# Substitutions in a nanobody directed at a CoA-transferase

The surface covered by the nanobody lies on a CoA-transferase from Gammaproteobacteria and consists of β-strands and neighbouring loops, with a mixture of nonpolar, polar and charged side chains. All structures and effects were computed, and none was measured in the laboratory.

Target sequence: MIRGGHVDLTVLGAFEVDVNGNIASWMIPGKMVKGMGGAMDLVAGAENIIVVMTHASKSGESKLLPNCTLPLTGVGCIKRVLTDLALLDIADGTFILRERAPGVSIEEIVTRTAGKLFVPG

Starting nanobody (VHH, 121 residues): QVQLVETGGGLVQPGGSLRLSCTASGFTFSNGMMHWVRQAPGKGLEWLSGIIDSTGATFYADSVKGRFTISRDNAKNTLYLQMNSLQPDDTAVYFCAKMVFISDYTNEFYWGQGTQVTVSS

Predicted complex (target, then binder):
Amino acid sequence: MIRGGHVDLTVLGAFEVDVNGNIASWMIPGKMVKGMGGAMDLVAGAENIIVVMTHASKSGESKLLPNCTLPLTGVGCIKRVLTDLALLDIADGTFILRERAPGVSIEEIVTRTAGKLFVPG
Amino acid sequence: QVQLVETGGGLVQPGGSLRLSCTASGFTFSNGMMHWVRQAPGKGLEWLSGIIDSTGATFYADSVKGRFTISRDNAKNTLYLQMNSLQPDDTAVYFCAKMVFISDYTNEFYWGQGTQVTVSS
């Protein structure tokens, strides 16, 4: 049960996220003894929640999608994603590129992002 | 088995600085990310900063950008957070976290037990 409006988790793993802030994730808990898995599957409205994930599969398929293809673990709840290539926000049906890892071109990020991507000036 | 141990917390005056350390043990290989996260009294977890294992790229939450610096010493298996210009609002338990990318659809998370930082005159 989610405690009275508190958000207890700010860093989530994911297999997919989409432009509408949906997340598909089946985290394997590490050393966190409080069972961070299924009891922490709902996160809504928090400004500092971040999803951490690989940008693309080993075969090169984007994990940042127009729509998630896997069963959702969260709906419309994600506003920020950190990948091995970039830091991105999600707003208004689009990914927004905020920062790039060193040595990663904008073109590489565009190529590996299947969902709509806005690159600010 | 990976274990993370945070040290370096303590009491500091407003405007002061602290450097937190997070030593990882039992870890021989990793493709993933490391993070600093904090929890202020009565609040949820707040992601602060991340570093990508493969590239060393660093990322920061807006609330700490410019004041905090994440770094890593791979020879010592140690992650650092240099915190400058500390204010009472930075009072929290600070955790390090490690995400390991096992496969395209399997990740593992490891969390430390936390170290207390108190900013007070």

Residues are numbered sequentially along each chain, not by an antibody scheme, and belong to the binder unless assigned to the target. Each variant was made from the working design, the best obtained up to that point.

## 1. F59Y, Y105F and N107V

F59Y added a hydroxyl in CDR2, while Y105F and N107V removed polar groups from CDR3. The original contacts were unknown because the starting design could not be placed reliably on the target. The predicted change in binding was a decrease. The variant also lacked a reliable placement, so contacts could not explain the result, and it was set aside.

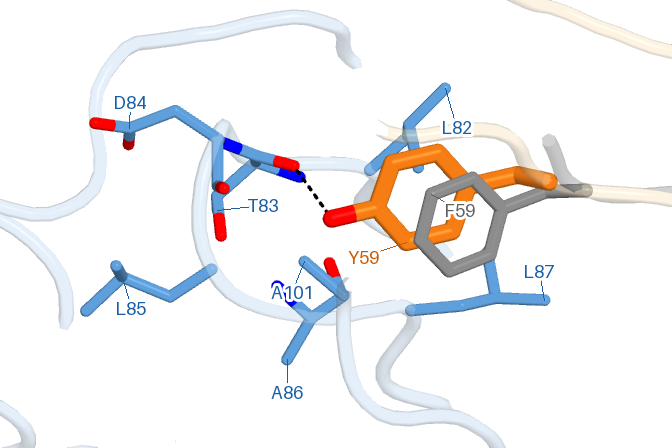
F59Y near target L82, L85, A86 and A101, with the old side chain gray, the new one orange and target residues blue. Each close-up shows one of several predicted models, with close polar atoms joined by dashes; a bond that most other predictions lack is treated as absent in the text.

## 2. T106V and N107Y

Two polar CDR3 residues, neither with assignable contacts, became valine and tyrosine. Following these substitutions, the modelled complex showed roughly unchanged binding. Its geometry remained uncertain, and the starting sequence stayed the working design.

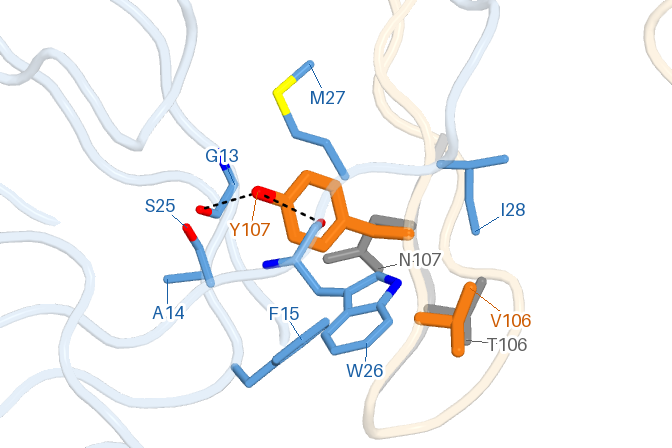
T106V and N107Y beside target G13, A14, F15, S25 and W26.

## 3. I52L, M99N and F101W

I52L moved a side-chain branch in CDR2, while M99N introduced an amide and F101W a larger ring in CDR3. None of the old residues had known contacts. This variant was predicted to be a far stronger binder than the working design, and replaced it.

A defined complex emerged, with W101 against target V52, M53, T54 and D84. L52 also met target D84, whereas N99 only grazed target V52. The broad indole plausibly anchored CDR3, although the substitutions were not tested separately.

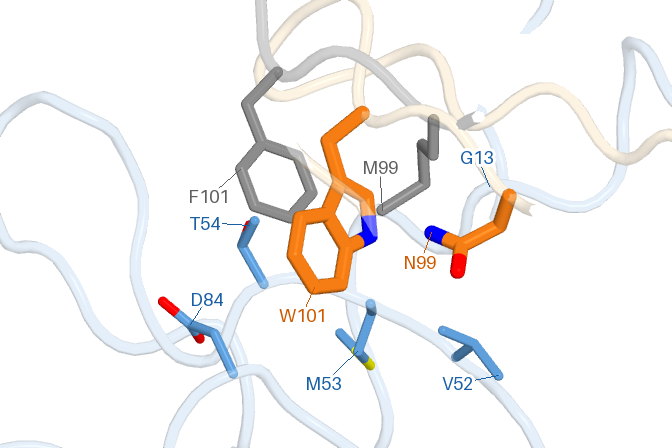
F101W and M99N with target G13, V52, M53, T54 and D84.

## 4. N107G and Y110E

In CDR3, N107G removed a side chain that lay against target G13 and hydrogen-bonded to the backbone of target V52. Y110E replaced a ring that brushed target L9 with a carboxylate. Following both changes, the target was expected to be bound better, and the variant became the working design.

Neither new residue kept a steady contact, but the binder shifted. T106 took over both interactions of N107, framework L45 reached target T10, and W101 lost contact with target D84. Glycine's flexibility may have let the loop settle differently, though Y110E could also have contributed.

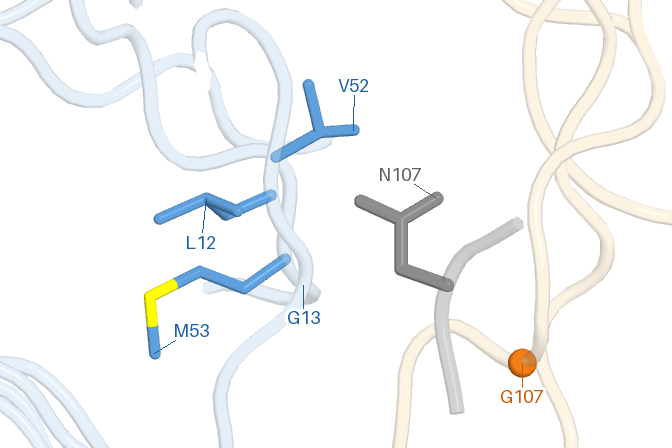
N107G near target L12, G13, V52 and M53.

## 5. W101F and Y105N

These substitutions shrank two CDR3 aromatics. W101 had covered target V52, M53 and T54, and Y105 had rested on target G13, A14, F15, S25 and W26. According to the model, the pair probably lowered affinity sharply. No reliable complex remained, perhaps because too much packing surface was lost, and the variant was dropped.

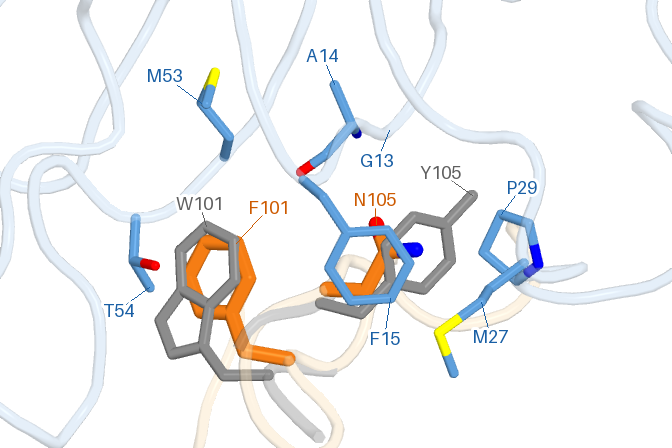
W101F and Y105N with target G13, A14, F15, M53 and T54.

## 6. L52K, F59Y and W101I

L52K placed a positive charge where leucine had met target D84. F59Y added a hydroxyl to a ring contacting target L82, L85, A86 and A101, and W101I removed the indole from target V52, M53 and T54. Compared with the working design, the combination was predicted to reduce affinity greatly, and was not kept. The binder's position became uncertain. Any attraction between lysine and target D84 apparently failed to offset disrupted packing.

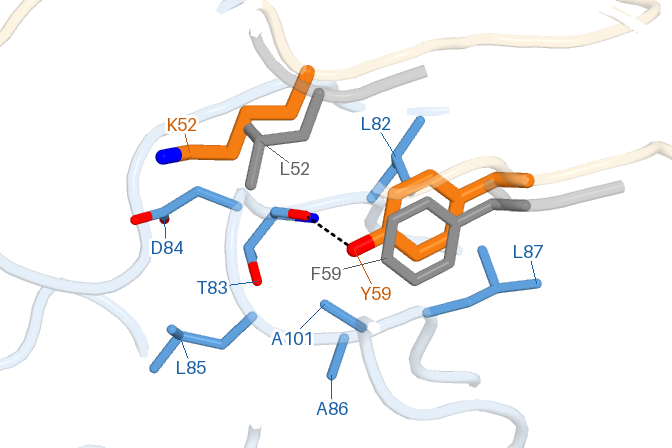
F59Y and L52K near target L82, D84, L85, A86 and A101.

## 7. N99Y, T106V and F109S

N99Y enlarged a residue at the edge of target V52. T106V removed the hydroxyl from a residue bonded to the backbone of target V52, and F109S removed a CDR3 ring from target V11, L12 and V52. The computed effect was a large decrease in binding, leaving the working design unchanged. New contacts could not be assigned, but lost nonpolar packing, a lost hydrogen bond or crowding could each have been responsible.

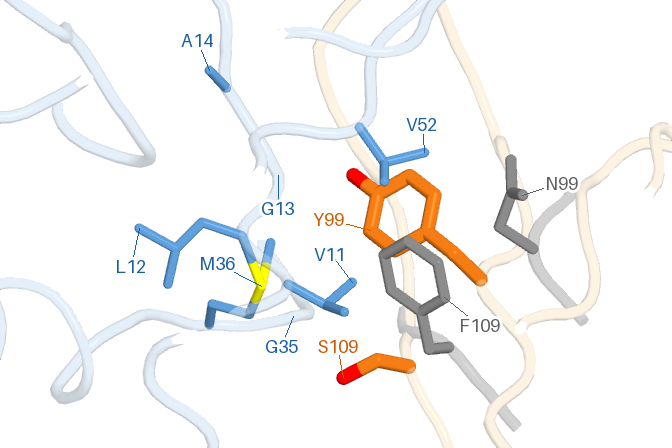
F109S and N99Y beside target V11, L12, G13 and V52.

## 8. D104Y and F109T

In CDR3, D104 had touched target S57 and hydrogen-bonded to the backbone of target K58, while its own backbone bonded to target K63. It became tyrosine, and F109, on target V11, L12 and V52, became threonine. The modelled complex showed severely impaired binding and no dependable geometry, so neither change was kept. Tyrosine probably could not mimic the compact carboxylate, nor threonine cover the nonpolar patch.

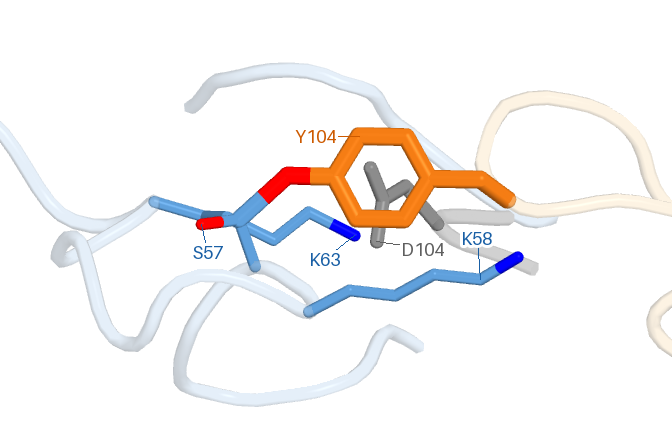
D104Y with target S57, K58 and K63.

## 9. L52F and D104S

L52F enlarged the residue against target D84, and D104S shortened and neutralised the one beside target S57, K58 and K63. The variant was predicted to be a much weaker binder than the working design and was discarded. It could not be positioned with confidence. Phenylalanine may have crowded its site, or serine may have forfeited attraction to the target lysines.

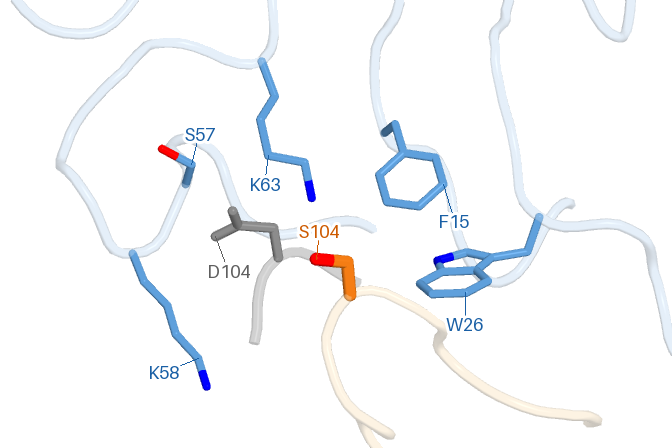
D104S near target S57, K58 and K63.

## 10. D104N and Y105F

D104N removed the charge near target K58 and K63, and Y105F removed the hydroxyl from the ring lying on target G13 to F15, S25 and W26. Following these substitutions, the target was expected to be bound far worse than by the working design, which was retained. No trustworthy arrangement was found. Because both changes largely preserved shape, the charge, the hydroxyl or both probably mattered.

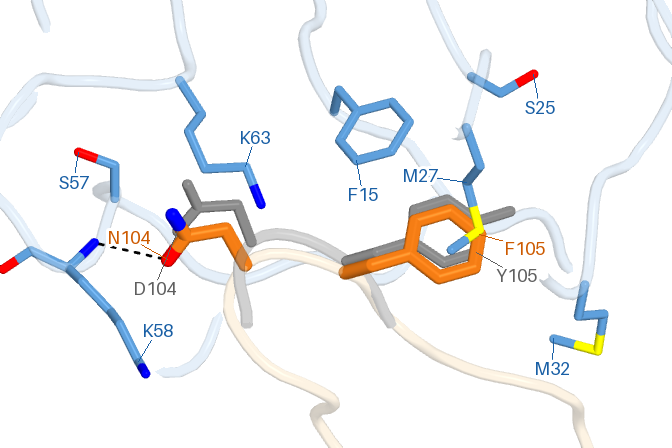
D104N and Y105F with target F15, S25, S57, K58 and K63.

## 11. W101T and S103W

W101T removed the indole covering target V52, M53 and T54, while S103W introduced one where CDR3 had lightly touched target K58. According to the model, this probably lowered affinity steeply, and the variant was rejected. The interface was no longer defined, suggesting that a tryptophan two positions along could not stand in for W101, or was itself obstructive.

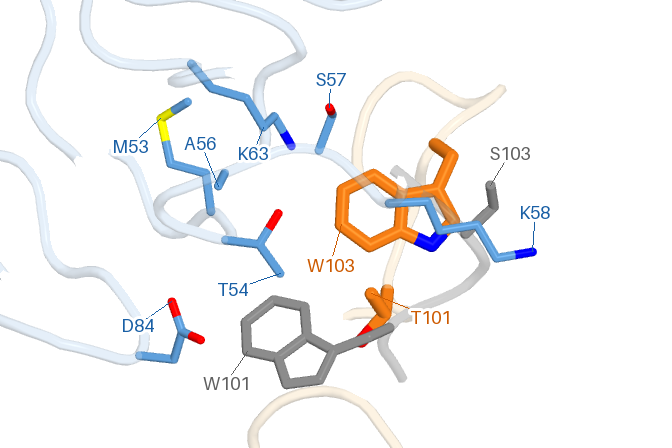
W101T and S103W near target M53, T54, S57 and K58.

## 12. A57L and T106L

Leucine replaced both A57, which met target A101 from CDR2, and T106, which contacted target G13 and the backbone of target V52. The pair was predicted to reduce affinity greatly relative to the working design and was not carried forward. Its placement was unreliable. Leucine offers no side-chain hydrogen bond and may have been too bulky at either site.

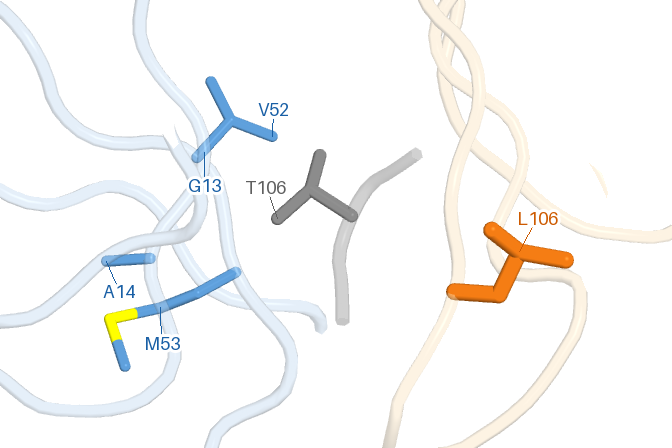
T106L, laid onto the working design's pose, beside target G13, A14, V52 and M53.

## 13. A57M and F59W

Both substitutions enlarged CDR2 residues: A57 against target A101, and F59 against target L82, L85, A86 and A101. The predicted change in binding was a large decrease, so the working design stood. No contacts could be established, and one or both side chains may have outgrown the available space.

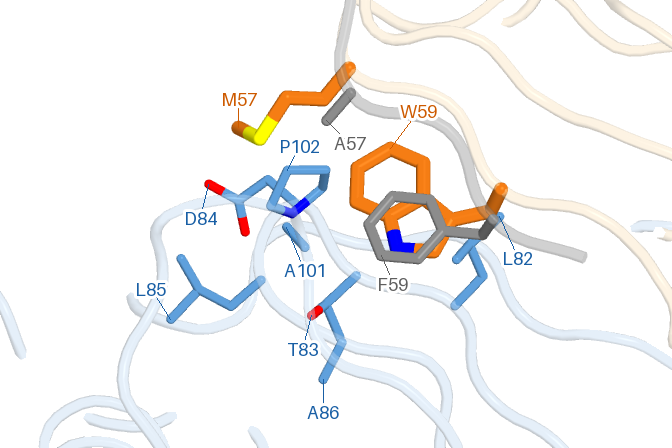
A57M and F59W with target L82, L85, A86, A101 and P102.

## 14. N99M and Y105N

N99M restored the original methionine at a position skimming target V52, and Y105N removed the ring from target G13 to F15, S25 and W26. The computed complex showed greatly impaired binding, and the variant was set aside. It had no settled orientation. Lost aromatic packing would fit both this result and variant 5, although Y105N was accompanied by another change each time.

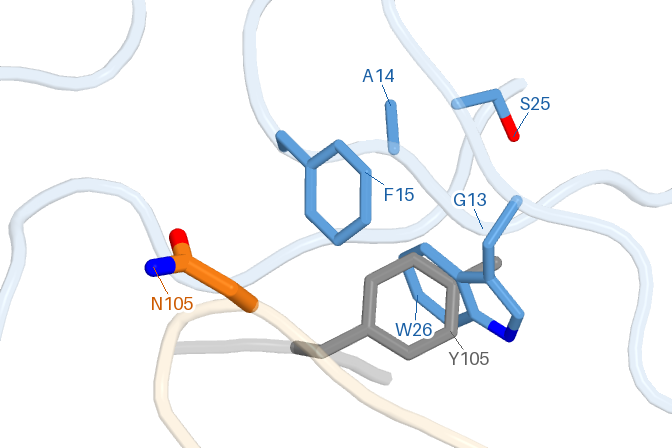
Y105N near target G13, A14, F15, S25 and W26.

## 15. L52V and T58V

In CDR2, L52V shortened the side chain against target D84, and T58V exchanged a hydroxyl for a methyl at a marginal contact with target E99. This variant was predicted to be a stronger binder than the working design and was adopted.

Both valines kept their predecessors' contacts, while F59 gained packing against target E99 and R100. The benefit may therefore have been indirect, with either substitution letting CDR2 sit closer.

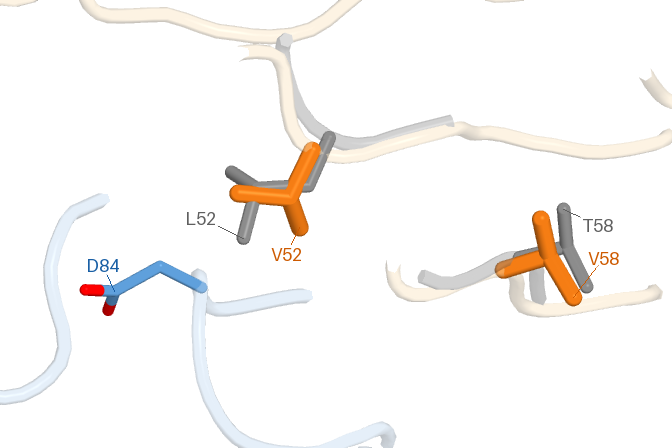
L52V and T58V shown with target D84.

## Final design and preferences of the target

Variant 15 was the best design overall, with a confidently modelled interface and far better predicted binding than the start. It carried I52V, T58V, M99N, F101W, N107G and Y110E.

Final sequence: QVQLVETGGGLVQPGGSLRLSCTASGFTFSNGMMHWVRQAPGKGLEWLSGIVDSTGAVFYADSVKGRFTISRDNAKNTLYLQMNSLQPDDTAVYFCAKNVWISDYTGEFEWGQGTQVTVSS

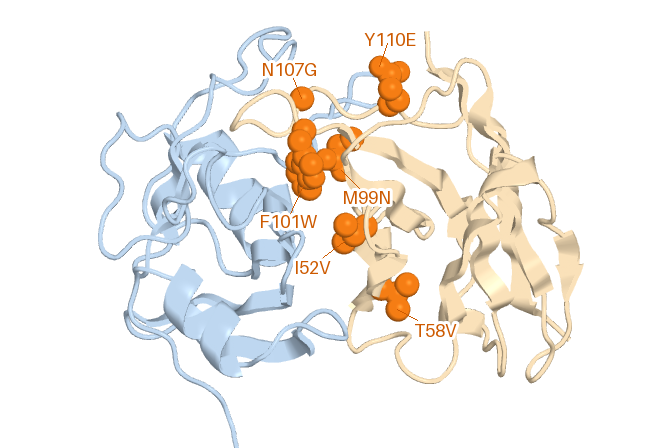
The whole final complex, with the target pale blue, the binder pale orange and side chains differing from the start as orange spheres.

The predictions favoured aromatic side chains on four patches: F59 around target L82, L85 and A101; W101 on target V52 to T54; Y105 on target G13 to F15, S25 and W26; and F109 on target V11 and V52. They also favoured polar groups able to reach the target backbone, with D104, Y105 and T106 bonding to target K58, W26 and V52, respectively. Compact residues accompanied these: V52, A57, V58, N99 and G107 of the binder.

Unvaried residues completed the modelled interface. M33 and H35 of CDR1 met target L82 and V52, respectively. In the framework, L45 lay on target D8 and T10, W47 on target I50, L82 and L87, and W111 on target M1 and V11. Target E99 formed a hydrogen bond with the backbone of Y60 and a salt bridge with K65.

Because substitutions always came in groups, single-position preferences remain inferences. Within that limit, the predictions argued against shrinking the rings at binder positions 101, 105 and 109, adding bulk at 52, 57 or 59, and removing the charge of D104 or the hydroxyls of Y105 and T106.